Minibinder design against a SWIM-type domain protein

The target was a SWIM-type domain-containing protein from Paraburkholderia xenovorans, and the sequence used may represent just one domain of it.

Target sequence: MNGKSDVNTPKKLHLLTESEMNEIMFHVQGSSDEPYEVVFRRQPVGFTASCTCVAGANGQSCKHRINLILGVTTDVVSGNISAIPLIQSWVSGSAYETAAAQLFQAEQEFEQVKKRVAQSRKLVGLALRSGDIT

The starting design was a minibinder of 92 residues: MAALGADGYTPDEERFLRAMRQIIAQYERHPERIPEDETVEEFLRYFAVALRDAAEQRGERDEEAVERRIERLERLLRRRYARVLRRARRRR

In silico complex, binder last:
Amino acid sequence: MNGKSDVNTPKKLHLLTESEMNEIMFHVQGSSDEPYEVVFRRQPVGFTASCTCVAGANGQSCKHRINLILGVTTDVVSGNISAIPLIQSWVSGSAYETAAAQLFQAEQEFEQVKKRVAQSRKLVGLALRSGDIT
Amino acid sequence: MAALGADGYTPDEERFLRAMRQIIAQYERHPERIPEDETVEEFLRYFAVALRDAAEQRGERDEEAVERRIERLERLLRRRYARVLRRARRRR
């Protein structure tokens, strides 16, 4: 018997308080001894996320926030990883979603350019060796 | 209009179910990471809210159908997670 719970509770007990619906804090272990505080806050459209790491304090992106959005929980020490689907529900329509898609596309384009540079360097090397036709 | 997949769930619902299953699998492999006072109800607190939020964002109007699918998904997770909790507590 679960001595703490009333397992026959109505469905409405799945409701979170307004604060719990709009703000989720994770503690994420990083390189420092003290875990970073990663806070997701719901917005009318999408969300914001802060992190107390150096990158987050300087207004830059950081893996501590992005990994949680992606469902990577390895370094979470706050014990609330079951909240990750909630923050993931805030992604659709968000500025983060738009920016992440643009970054993904740009990274694919960069990888193709890298391959062309590598092939061109190969051809230069062959031309220097042969002295004639590349 | 959202299209239902082969199991009768939207892509969002399938994604969130998969995320929760991955969390359960992590706890199964690493039971020491389960919060000491975790209940099945506490584990599921955020899941229904995420599903309702996604349904609102996609504009689904039939709230009863949404709630029926949430209940079905919660029953699936409840059974599996209850087993994981029981196994973890035998080791402690």

The site centred on the target's helical stretch from I81 to W90. Around it lay the strand residues I24 and R42 and loop residues including E20, M21, T73, T74, G79 and S92. The binder faced this surface with its first two helices and the loop between them. All structures and effects on binding described here were computed, and none was measured.

Each mutant was made from the working design, meaning the best one up to that point, and was compared with it. Changes always refer to binder positions.

1. A19->V. In helix 1, A19 only grazed target P85 and Q88. The mutant was predicted to bind better and became the working design. V19 packed against target P85, although binder R33 lost a hydrogen bond to the backbone of target T73. The extra methyl groups of valine probably filled space beside the nonpolar proline ring that alanine could not reach.

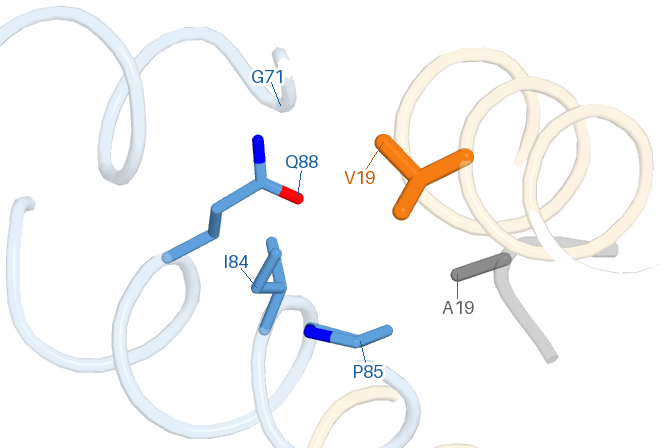
A19->V near target G71, I84, P85 and Q88, with the old side chain in gray, the new one in orange and target residues in blue. Dashes in these pictures mark polar contacts in a single prediction; the text follows the consensus of the predictions, so the two can differ.

2. R33->F. R33, in the loop between the helices, made only slight contact with target T74. Predicted binding was far worse, and the change was dropped. The mutant could not be placed on the target with confidence. So light a contact does not explain the loss, though an aromatic ring may have suited this polar edge less well than a flexible, charged side chain.

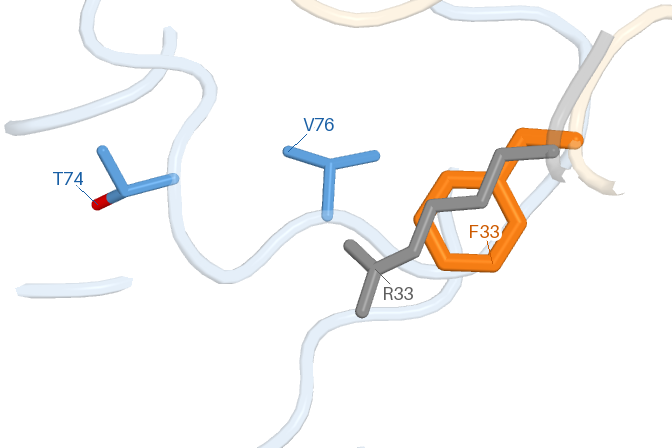
R33->F beside target T74 and V76.

3. F43->S. The ring of F43, in helix 2, rested on target S82. This mutant was predicted to bind far worse. No reliable complex emerged, which suggested that the fit of the phenyl ring mattered and that a small hydroxyl side chain could not stand in for it.

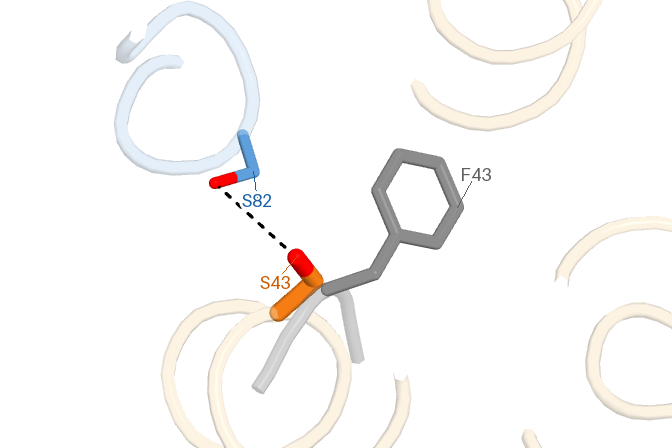
F43->S beside target S82.

4. Q26->F + Y46->A. Q26, in helix 1, hydrogen-bonded to target T73, while Y46, in helix 2, packed among target M21, I24, S82, A83 and L86. The pair was predicted to bind far worse, with no dependable binding mode. Phenylalanine could not supply the hydrogen bond and alanine lacked the ring, but this mutant alone could not show which loss counted.

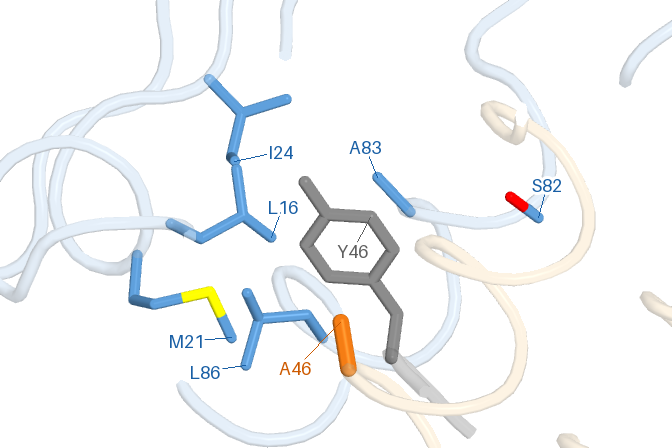
Y46->A, overlaid on the earlier design's pose, with target L16, M21, I24, S82, A83 and L86.

5. F43->H. This change put another ring in place of the one lying on target S82. The prediction was for far worse binding, and the position on the target was uncertain. Histidine is flat and aromatic, but smaller and more polar than phenylalanine, so aromatic character alone was apparently not enough.

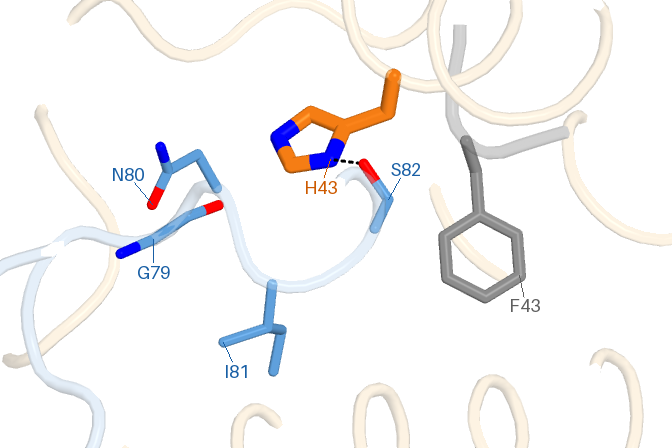
F43->H near target G79, N80, I81 and S82.

6. I23->Q + Y46->R. I23, in helix 1, lay against target I81, and Y46 occupied the mostly nonpolar patch around target M21, I24 and L86. Together the changes were predicted to make binding far worse. The complex was too uncertain to assign new contacts. Both changes brought polar groups against hydrocarbon surface, and either could have been responsible.

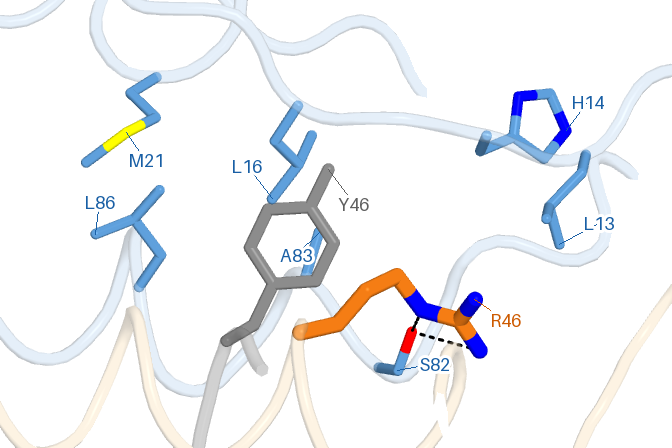
Y46->R with target L13, H14, L16, M21, S82, A83 and L86.

7. Y46->D. This time the tyrosine that contacted target M21, I24, S82, A83 and L86 was changed by itself. The mutant was predicted to bind far worse and had no well-defined placement. Aspartate was probably too short to span the patch, and burying its charge there would be costly.

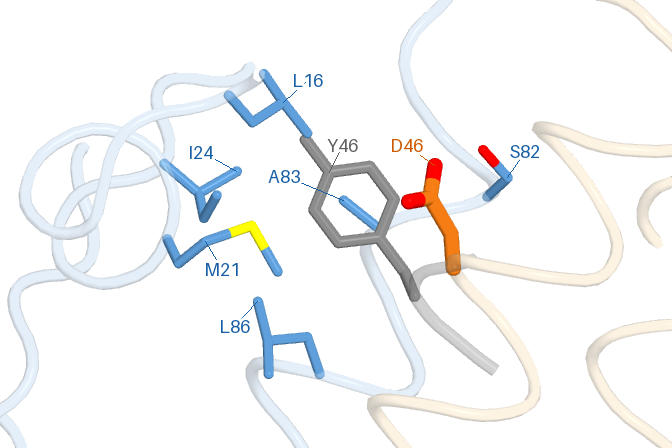
Y46->D, overlaid on the earlier design's pose, with target M21, I24, S82, A83 and L86.

8. Q22->R + F43->W. Q22, in helix 1, just brushed target G71, and F43 sat on target S82. Far worse binding was predicted, without a trustworthy complex. Tryptophan may have been too bulky, in keeping with a need for the particular shape of phenylalanine, but the new arginine could not be ruled out as the cause.

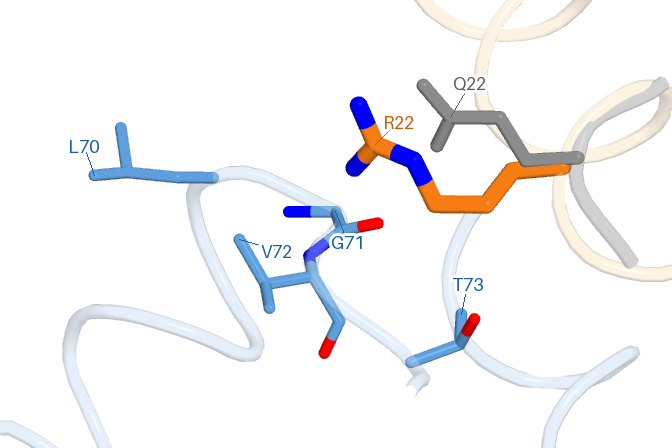
Q22->R, overlaid on the earlier design's pose, near target L70, G71, V72 and T73.

9. R15->L + Y46->F. R15, in helix 1, hardly reached target Q88, whereas Y46 was well packed between target M21, I24 and the site's helix. This combination was predicted to bind far worse, and its placement was unresolved. Phenylalanine differs from tyrosine only by the hydroxyl, so that group may have mattered, although Y46 had no identified hydrogen bond to the target. Loss of the charge at binder position 15 was another possible cause.

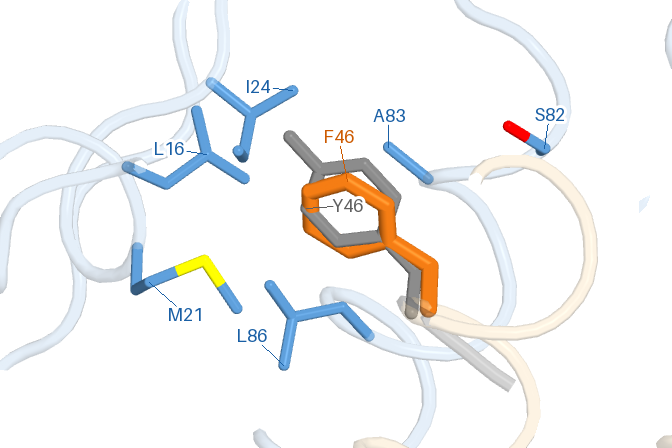
Y46->F, overlaid on the earlier design's pose, with target M21, I24, S82, A83 and L86.

10. Y46->A. The ring that packed on target M21, I24, S82, A83 and L86 was cut back to a methyl group, with Q26 left in place. Binding was predicted to be far worse, and no convincing complex formed. This change was therefore sufficient for a loss like that of mutant 4, which supported a role for Y46 as an anchor.

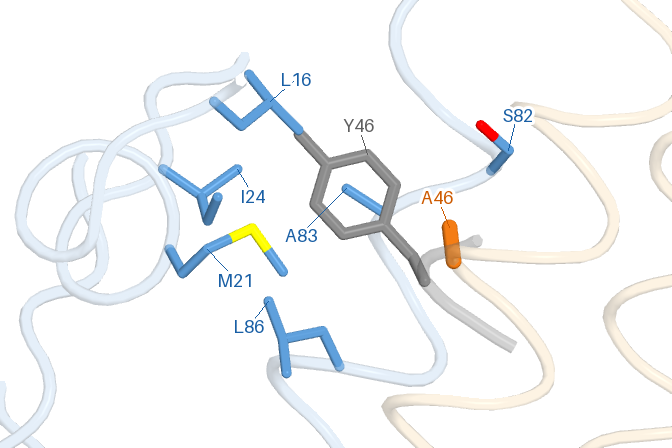
Y46->A, overlaid on the earlier design's pose, with target M21, I24, S82, A83 and L86.

11. R15->Y + Q26->E. Both positions were in helix 1, where R15 skimmed target Q88 and Q26 hydrogen-bonded to target T73. The mutant was predicted to bind worse and was set aside. Y15 packed on target Q88 and hydrogen-bonded to it, but E26 kept only faint contact with target T73. Glutamate lacks the donor group of the glutamine amide, and the lost bond may have outweighed the new one, although the changes were not separated.

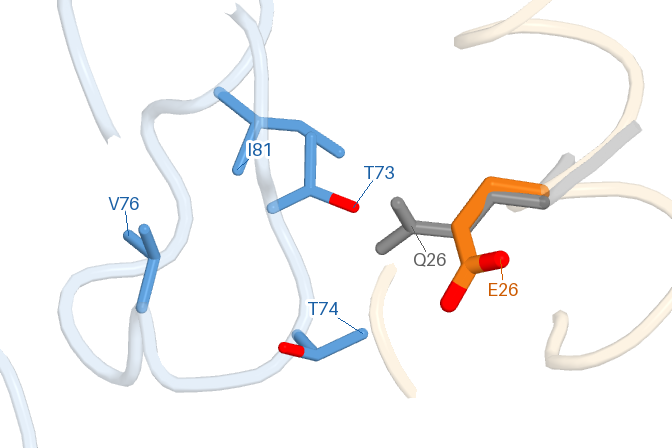
Q26->E near target T73, T74, V76 and I81.

12. Q57->R. In helix 2, Q57 formed a hydrogen bond to the backbone of target S89. This mutant was predicted to bind far better and took over as the working design. R57 kept that bond and also packed on target S92. The longer side chain could probably still donate to the backbone while covering more surface past the end of the target helix, where exposed carbonyls tend to welcome a positive charge.

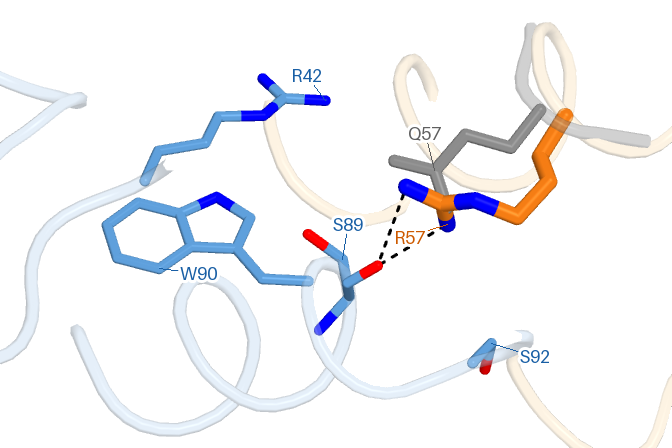
Q57->R, with the old binder overlaid on the new pose, near target R42, S89, W90 and S92.

13. F43->L. An aliphatic side chain replaced the ring that covered target S82. The mutant was predicted to bind far worse, with no reliable docking arrangement. Hydrophobicity alone thus seemed insufficient. Taken with the serine, histidine and tryptophan mutants, this pointed to a need for a flat, nonpolar ring of just this size, perhaps also to support the binder's own fold.

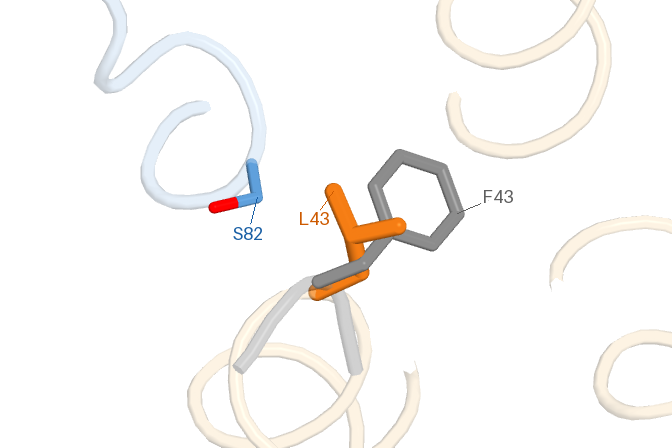
F43->L beside target S82.

14. Y27->R + D53->I. Y27, in helix 1, packed on target I81. D53, in helix 2, formed a salt bridge with target R42 and a hydrogen bond with target S89. The pair was predicted to bind better, and both changes entered the working design. R27 hydrogen-bonded to the backbone of target G79, and I53 packed on target R42 and S89. Elsewhere, binder R45 gained a salt bridge with target E20, while binder Q26 lost packing on target T73 and binder R33 lost a backbone hydrogen bond to target T74. Exposed salt bridges often contribute little because water competes for both partners, so nonpolar packing may have been a fair exchange. Neither change could be credited individually.

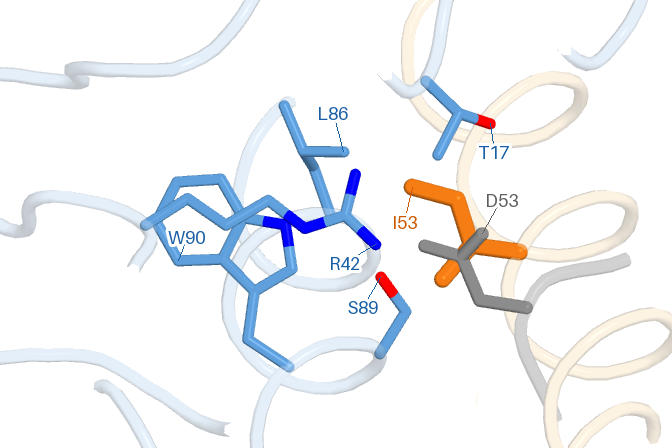
D53->I with target T17, R42, L86, S89 and W90.

15. E42->H + A50->Y. In helix 2, binder E42 had marginal contact with target S82, and A50 fitted against target P85. The prediction came out far worse for binding, and the complex was poorly defined. A tyrosine in the space of an alanine could have held the two helices apart, though the histidine may also have contributed.

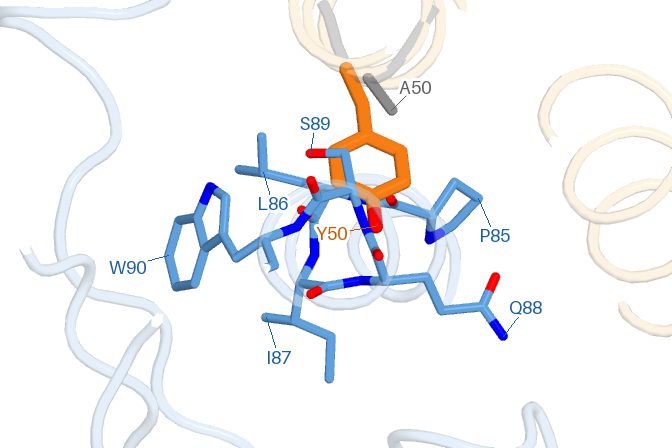
A50->Y, overlaid on the earlier design's pose, along target P85 to W90.

16. E38->I. The loop residue E38 lay at the fringe of target G79 and S82. This mutant was predicted to bind far worse. I38 only grazed target G79, I81 and S82, and the binder shifted on the target. Binder V19, I34 and I53 gained packing on target Q88, I81 and W90, respectively. However, V19 left target P85, and binder M20 left both target S82 and P85. The new contacts apparently did not make up for those central ones, and the local contacts did not explain the shift.

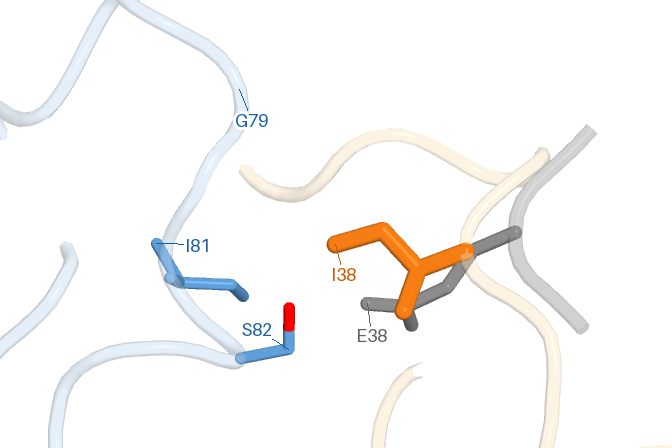
E38->I, with the old binder overlaid on the new pose, near target G79, I81 and S82.

17. R27->S + F47->Y. R27 hydrogen-bonded to the backbone of target G79, while F47, in helix 2, had no persistent contact with the target. Worse binding was predicted, so neither change was kept. S27 made no lasting contact, Y47 packed on target P85, and the binder moved. Binder R15 gained hydrogen bonds to target Q88 and packing on target V91, but binder V19 came off target I84 and P85, and binder M20 came off target S82. As in mutant 16, the decline may have reflected weaker packing by this part of helix 1, and either change could have prompted it.

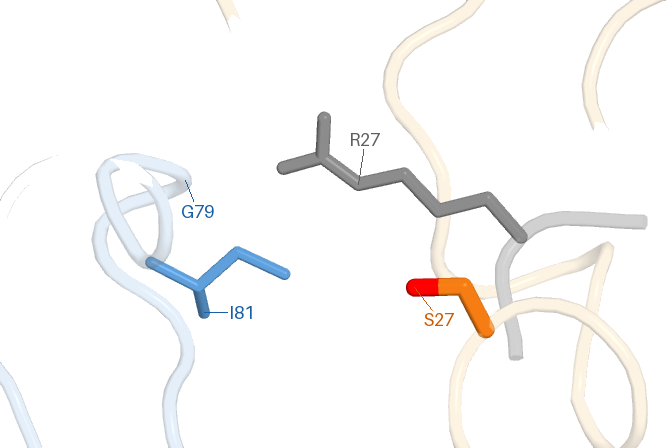
R27->S beside target G79 and I81.

The best design overall was mutant 14, which carried A19->V + Y27->R + D53->I + Q57->R. It was predicted to bind far better than the starting design, and its interface was modelled with confidence.

Final sequence: MAALGADGYTPDEERFLRVMRQIIAQRERHPERIPEDETVEEFLRYFAVALRIAAERRGERDEEAVERRIERLERLLRRRYARVLRRARRRR

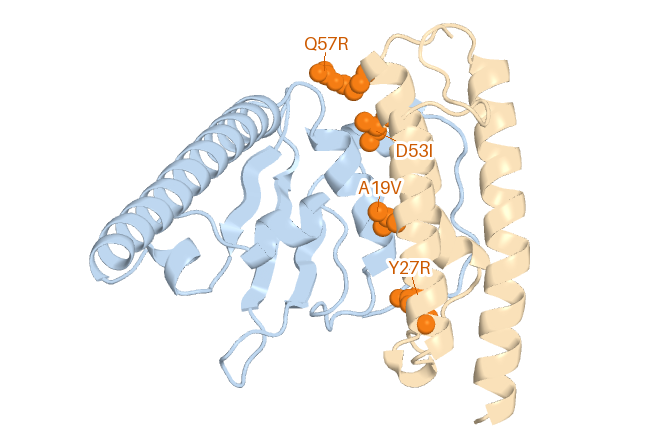
The final complex, with the target in pale blue, the binder in pale orange and the side chains that differ from the start as orange spheres.

For this target, the predictions favored close nonpolar packing along the helix from I81 to S89. They favored tyrosine at binder position 46, against target M21, I24, S82, A83 and L86, and phenylalanine at binder position 43, over target S82. Every mutant that altered either was predicted to bind far worse. Binder F16, V19, M20, I23, V49 and A50 completed the core, with valine preferred to alanine at 19 and a small residue probably needed at 50.

At the rim, the predictions favored long hydrogen-bond donors. The clearest case was binder R57, which in the final design bonded to the backbone of target S92. Binder Q26 bonded to target T73, R27 to the backbone of target G79, and R45 paired with target E20. Isoleucine at binder position 53, against target R42 and S89, was supported only in combination with R27. The changes to avoid were replacing either aromatic anchor, putting phenylalanine at binder loop position 33 or isoleucine at 38, and gaining peripheral contacts at the cost of helix 1 packing on target S82 and P85.